The difficulty of this site is that it is greasy and charged at once. A strand and a short helix offer isoleucine, phenylalanine and proline, while the loops around them carry aspartates and a lysine. A binder has to cover the oily part without burying a charge there, and still find polar partners at the rim. The target is a PIN domain-containing protein from Bacteroidota, and the binder is a 68-residue helical minibinder. Every structure and every outcome described here was computed by a prediction model; none was measured.

Target sequence: MYLEYFQSKVTQSKFKKKCAMSGIDFLADTNFLIFTSQKNPIVEPFLDYNIGISFISEMELLGVFSISKNQKNSMQSIINECFVIEMSAEIKKKAIQIKQKHKLKLPDSIIAATAILYNLPFITSHTDFKNIKDLNLIFIEQ

Starting binder sequence: MSDELKVYPLKALLDALNNARTKQMVLGHKRLFDKFVERNPSDDPEVLKEVKKIEDKIAELEEKFKDQ

Modelled complex:
């Protein structure tokens, strides 16, 4: 009984994640969420969407040296409004290919690979992404 | 959202469409555009001008990439 209940819960969670992937409108980078936390008007038109982020962005936002309790709680609340996309073998393979062709740091290569593999528009202010041909880029700037 | 604030994201979407290289890229931008227009209706001439530019560009790209 408890094992069936537990496996039913795991299956239901996996099904929700699959449905959420089909409902994601765009992938945002780490700086997009920083702008959100600062209430920067540059991101305001994009907040009424189903926003995906890479697990890399979650790590970058929460993994700040000496992060304050208030900053952590505020950022966690914003992250909880997003769909976090985890690493996969396919993302890793694509990120390696991107790094072989482009001067991107490893975190950015994983984020770009995620957007490409899921065919998501990618909203960023970071100019280093402009040269990646397979990336469906929406560039925003102040 | 004020009509002035609507012009900025529409220009960003048009720029993204100008760089779209595949049918799937156009589809992604079109879905964002359609939701934006549905949620931010406007009679402002500057907003309508940008909306028309995007509609025309999508039609052009859909024809260009129809065989992909």
């Amino acid at each position: 009984m408890y094992l069936e209940y537990f496996q039913s819960k795991v299956t239901q969670s996996k099904f929700k994640k699959k449905c959420a992937m089909s409902g994601i409108d765009f992938l945002a980078d780490t700086n997009f969420l920083i702008f959100t936390s600062q209430k920067n008007p540059i991101v305001e038109p994009f907040l009424d969407y189903n926003i995906g982020i890479s697990f890399i962005s979650e790590m970058e936002l929460l993994g700040v040296f000496s992060i304050s309790k208030n900053q952590k709680n505020s950022m966690q609340s914003i992250i909880n409004e997003c769909f976090v996309i985890e690493m996969s073998a396919e993302i890793k393979k694509k990120a390696i290919q991107i790094k072989q062709k482009h001067k991107l740091k490893l975190p950015d290569s994983i984020i770009a690979a995620t957007a490409i593999l899921y065919n998501l528009p990618f909203i960023t202010s970071h100019t280093d992404f402009k040269n990646i041909k397979d990336l469906n880029l929406i560039f925003i700037e102040q | 959202m004020s009509d002035e604030l609507k012009v900025y994201p529409l220009k960003a979407l048009l720029d993204a469409l100008n760089n779209a290289r595949t049918k799937q890229m156009v589809l992604g931008h079109k879905r964002l555009f359609d939701k934006f227009v549905e949620r931010n209706p406007s009679d402002d001439p500057e907003v309508l001008k940008e909306v028309k530019k995007i509609e025309d560009k999508i039609a052009e790209l859909e024809e260009k990439f129809k065989d992909q």

In the starting model, binder helix 1 lay over the greasy patch, with Y8 against target I42 and I140, P9 against P45 and F46, and A16 against I138. Helix 2 covered the loops: M25 and H29 met N136, L32 sat among D25, F26, Y49 and P121, K35 formed a salt bridge with D25, and the side chain of R39 hydrogen-bonded to the backbone of D48. M1 touched P45, and R21, in the loop between the helices, lay along K133.

The first candidate carried R21A, in that connecting loop. It scored below the starting design in the predictions and was not kept. R21 had rested on target K133 despite the like charges, whereas A21 made no steady contact. The likely cost was the lost coverage, which seems to have mattered more than easing the repulsion.

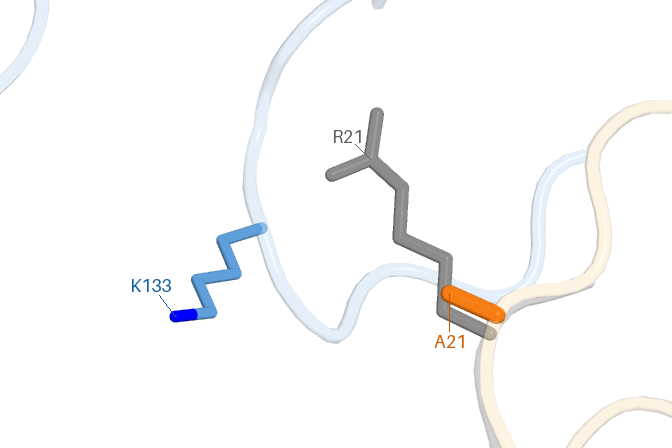
R21A in close-up, with the old side chain in gray, the new one in orange and target residue K133 in blue. Each close-up shows one of several predicted models, with close polar atoms joined by dashes; the text goes by what most predictions agree on, which may be fewer bonds.

The next swap was L27M, on helix 2. It was predicted to be beneficial and was carried forward. Neither L27 nor M27 had a steady contact with the target, so the contacts do not explain the gain.

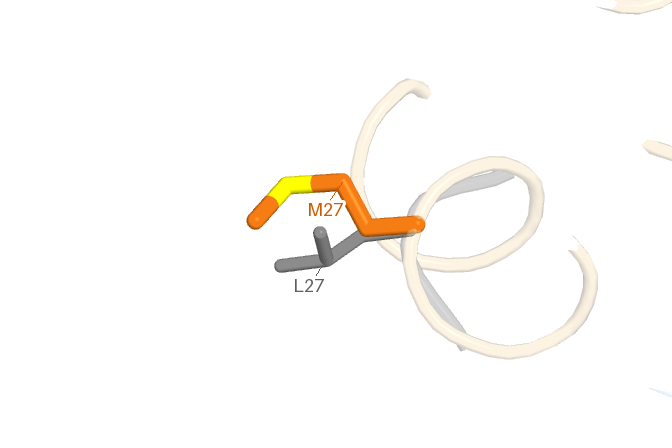
L27M in close-up, with no target residue near enough to be drawn.

A16E changed a small residue in the middle of helix 1. The model rated it strongly deleterious, and the best design so far stood. A16 had sat against target I138; with E16, the model no longer settled on a dependable placement. A negative charge facing an oily strand is a plausible cause.

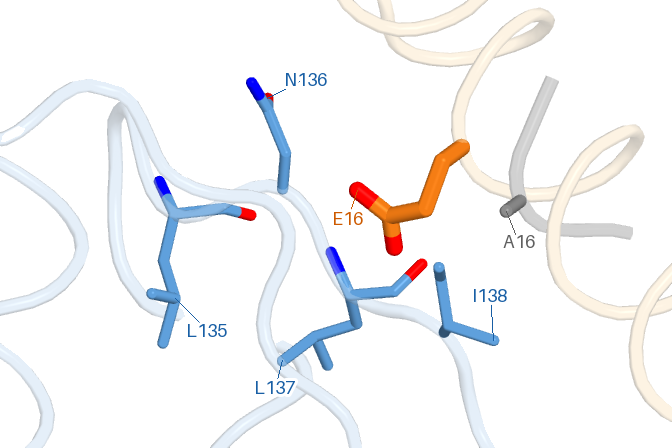
A16E in close-up, with target residues L135, N136, L137 and I138.

Y8R altered the start of helix 1. This candidate was much less likely to bind, by the model, and was dropped. Y8 had covered target I42 and I140, while R8 held on to nothing steadily. Arginine's charge probably suits those two isoleucines poorly.

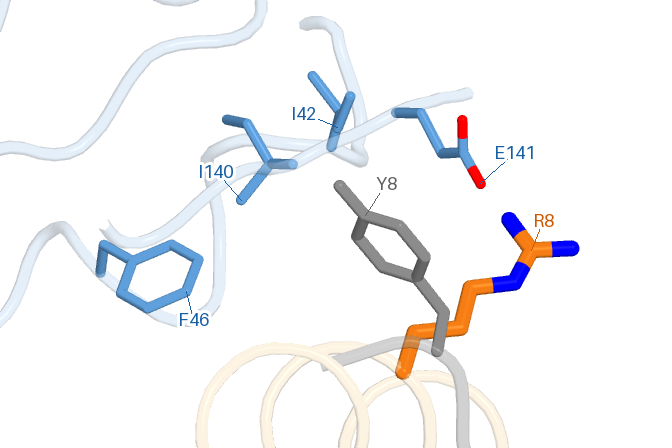
Y8R in close-up, with target residues I42, F46, I140 and E141.

M25Q and L32A came together, both on helix 2. The pair was predicted to be strongly deleterious and went no further. M25 had lain against target D134 and N136, and L32 against D25, F26, Y49 and P121; each also gave a backbone hydrogen bond, to N136 and Y49 respectively. The model found no trustworthy pose for the double variant. Both swaps removed greasy surface, which may be the reason, but the loss cannot be assigned to either one.

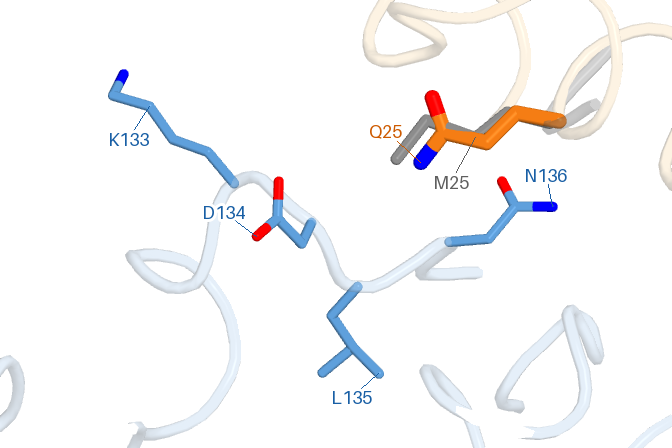
M25Q in close-up, laid onto the earlier design's pose, with target residues K133, D134, L135 and N136.

R39Q sat at the far end of helix 2. The modelled interaction got much weaker, so R39 stayed. Its side chain had hydrogen-bonded to the backbone of target D48 and lain against that residue; Q39 only grazed it. Glutamine is shorter and uncharged, so it was probably a poorer partner for an aspartate.

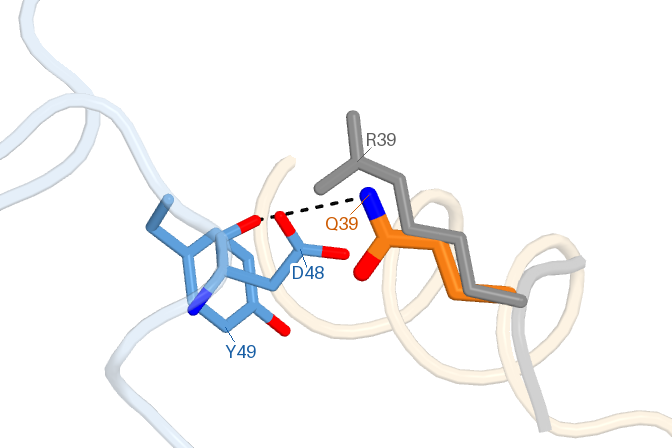
R39Q in close-up, with target residues D48 and Y49.

A12L on helix 1 was paired with R31N on helix 2. Together they scored above the best design so far and replaced it. A12 had lightly touched target I138 and F139, while L12 rested on F46. At the other site, a salt bridge from R31 to D25 became a hydrogen bond from N31. Y8 lost I140 and P9 lost F46. The larger greasy side chain at 12 may have helped, but the two swaps were never separated.

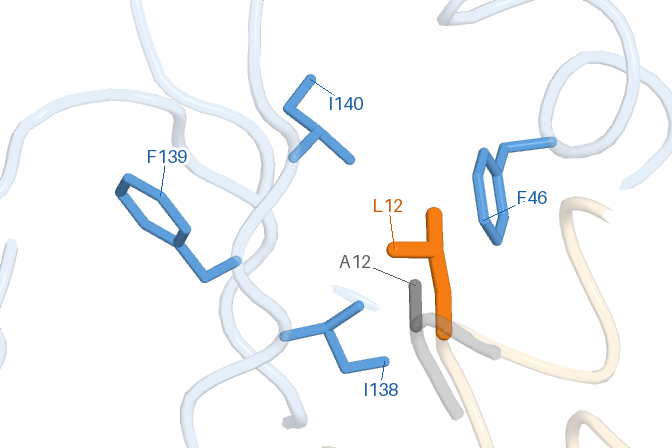
A12L in close-up, with target residues F46, I138, F139 and I140.

R21E returned to the connecting loop, this time reversing the charge. The model judged it far less likely to bind, and it was rejected. R21 now hydrogen-bonded through its side chain to the backbone of target K133; E21 made no steady contact, even though its charge is opposite to the lysine's. Y8 also lost its hydrogen bond to the backbone of I42 and its contacts with I42 and P45, while H29 gained P121. The lost contacts probably outweighed any attraction between charges.

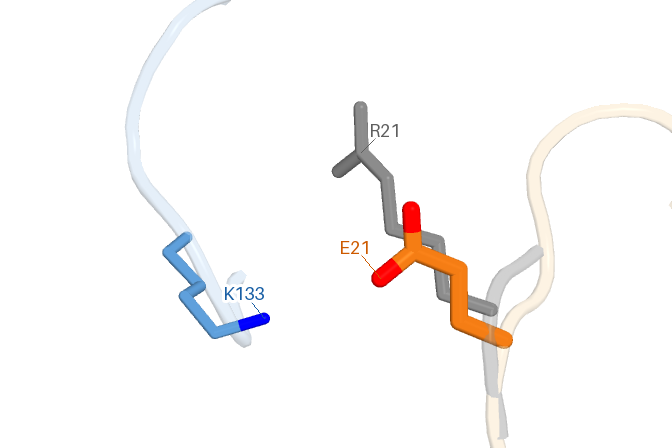
R21E in close-up, with target residue K133.

N40K lay in the loop after helix 2. It was predicted to be deleterious and was not adopted. N40 had touched nothing steadily, whereas K40 hydrogen-bonded to the backbone of target P45 and lay on Y49. Elsewhere P9 gained F46, L12 gained I138, and the backbone of Q24 bonded to N119. Against that, M1 lost P45, and Y8 lost both its hydrogen bond and its contact at I42. Those losses near the greasy patch may have cost more than the new contacts returned.

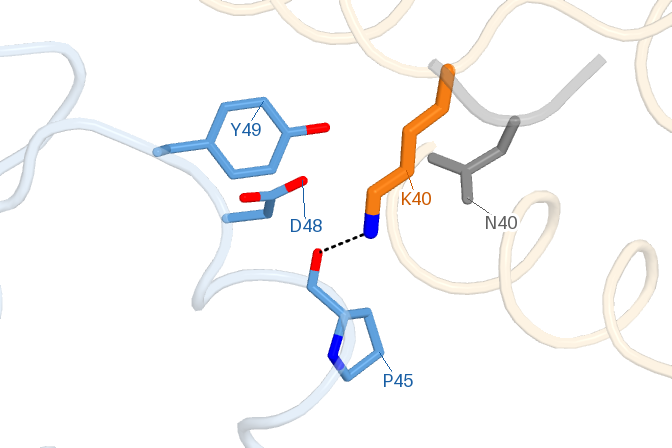
N40K in close-up, with target residues P45, D48 and Y49.

F36L was a swap on helix 2. The modelled interface deteriorated badly, and F36 was retained. F36 had only brushed target P45 and Y49, and L36 actually sat more firmly on Y49. P9, L12 and Q24 made the same gains as with N40K. However, R21 lost K133, H29 lost its hydrogen bond to N136, and N31 lost its bond to D25. Losing those polar links is a possible cause, though the local contacts alone would not have suggested it.

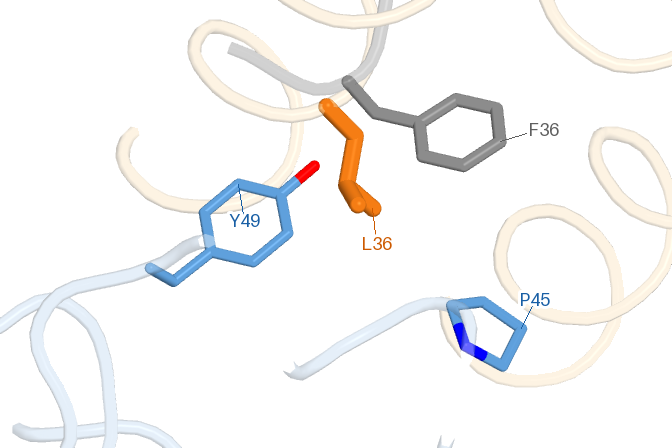
F36L in close-up, with target residues P45 and Y49.

Y8L and G28F were tried as a pair, one on each helix. The pair scored far below the best design so far in the predictions and was discarded. Y8 had hydrogen-bonded to the backbone of target I42 and covered I42 and P45; G28 had just reached P121. No reliable pose emerged for the variant. Leucine cannot make tyrosine's hydrogen bond, and phenylalanine is far bulkier than glycine, so either swap could be to blame.

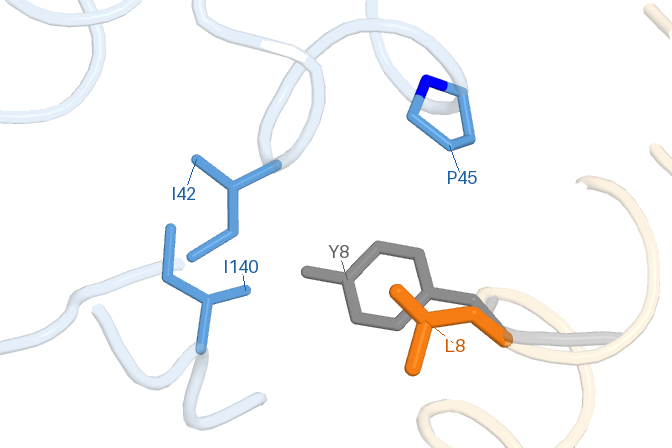
Y8L in close-up, laid onto the earlier design's pose, with target residues I42, P45 and I140.

L12A was combined with R21E. The model predicted a strongly deleterious effect, and neither swap was kept. L12 had rested on target F46 and R21 on K133, and the model could not place the double variant with confidence. R21E had done as badly by itself, so this result says little about L12A.

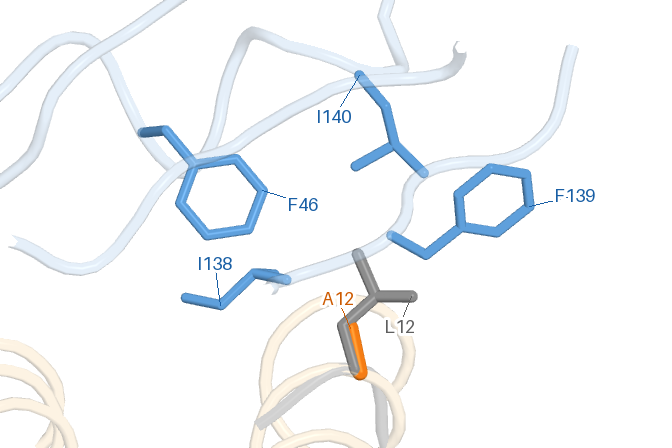
L12A in close-up, laid onto the earlier design's pose, with target residues F46, I138, F139 and I140.

L12K tested a charged residue at the same helix 1 position. It was much less likely to bind, by the model, and L12 remained. The leucine's contact with target F46 gave way to an uncertain pose. As a single swap, it suggests that a positive charge is unwelcome in this greasy area.

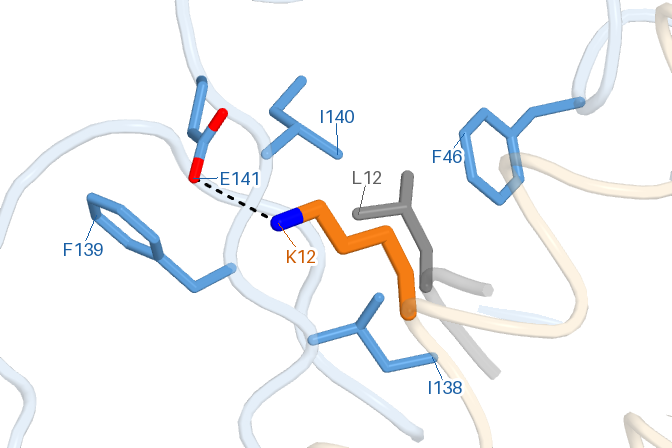
L12K in close-up, with target residues F46, I138, F139, I140 and E141.

Y8I and L12I changed two helix 1 positions together. The pair was predicted to be neutral, and the best design so far was left as it was. I8 lost the hydrogen bond to the backbone of target I42 and the contacts with I42 and P45. I12 kept F46 and added I140. That extra greasy contact may have offset the loss at 8.

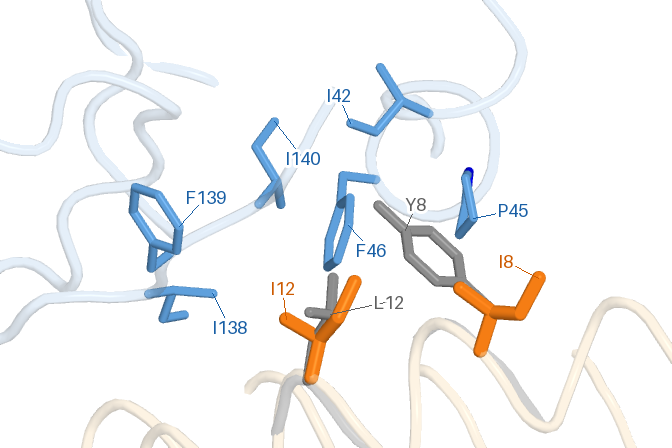
Y8I and L12I in close-up, with target residues I42, P45, F46, I138, F139 and I140.

R21K and L32M joined a loop swap to one on helix 2. The model saw no real difference, so neither was carried forward. K21 lost the hold on target K133 that R21 had. M32 kept Y49, P121 and its backbone hydrogen bond to Y49, gave up D25, and reached F26, F46 and I138; H29 also gained P121. Methionine's wider greasy contact may have balanced the loss in the loop.

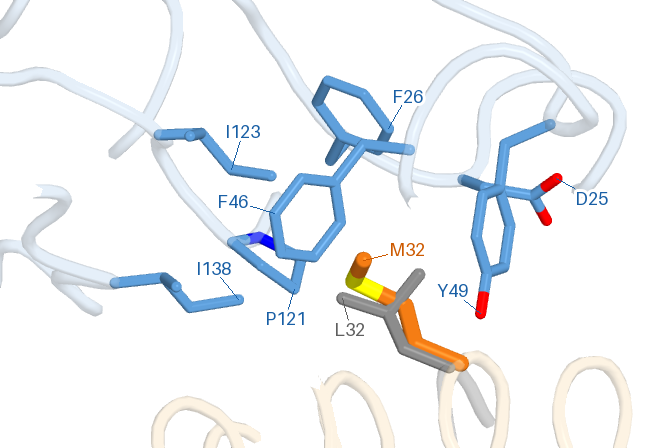
L32M in close-up, with target residues D25, F26, F46, Y49, P121, I123 and I138.

P9F placed an aromatic ring near the start of helix 1. It was predicted to be beneficial and became the new best design. P9 had touched only target P45, while F9 covered P45, F46 and Y49. L5 also gained E44, and H29 gained P121. A broad aromatic side chain probably suits this cluster of proline and aromatic residues.

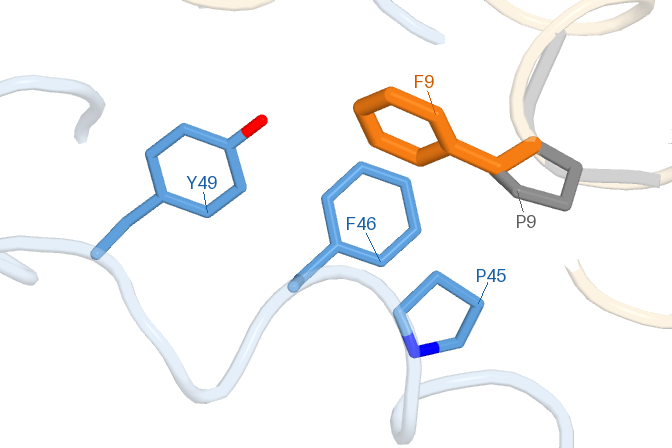
P9F in close-up, with target residues P45, F46 and Y49.

The best design overall was this last one, carrying L27M, A12L, R31N and P9F. It scored far above the starting design, and the model was confident in its predicted interface.

Final binder sequence: MSDELKVYFLKLLLDALNNARTKQMVMGHKNLFDKFVERNPSDDPEVLKEVKKIEDKIAELEEKFKDQ

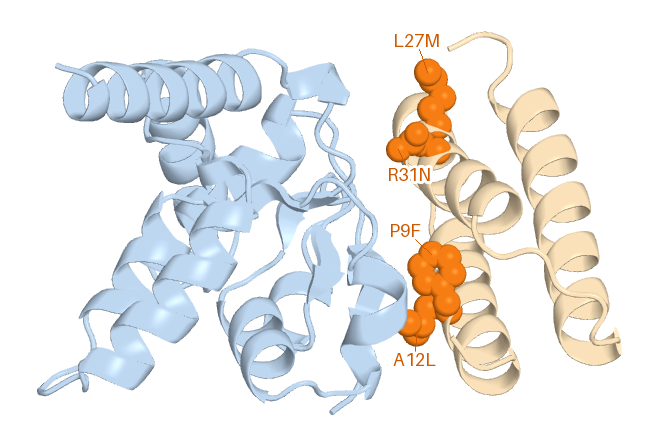
The whole final complex, with the target in pale blue, the binder in pale orange and the side chains that differ from the start as orange spheres.

For this target, the predictions favor a greasy helix 1. Position 9 did best with phenylalanine over P45, F46 and Y49. Position 12 accepted leucine, and isoleucine in a neutral pair, but not lysine. Position 16 should stay small and uncharged beside I138, since glutamate fared very badly. Tyrosine served well at 8 and arginine did not; isoleucine was tolerated only alongside L12I, and leucine failed in a pair that leaves its own part unclear.

On helix 2, the predictions favor a sizeable greasy residue at 32, leucine or perhaps methionine, and arginine at 39 to hold D48. M25, H29, N31 and K35 supply further contacts with N136 and D25, though none was tested alone. In the loop, arginine at 21 looks safest: alanine was worse and glutamate much worse, while lysine was neutral only beside L32M. Above all, avoid charges against the oily strand, and do not assume that an opposite charge near K133 will find it.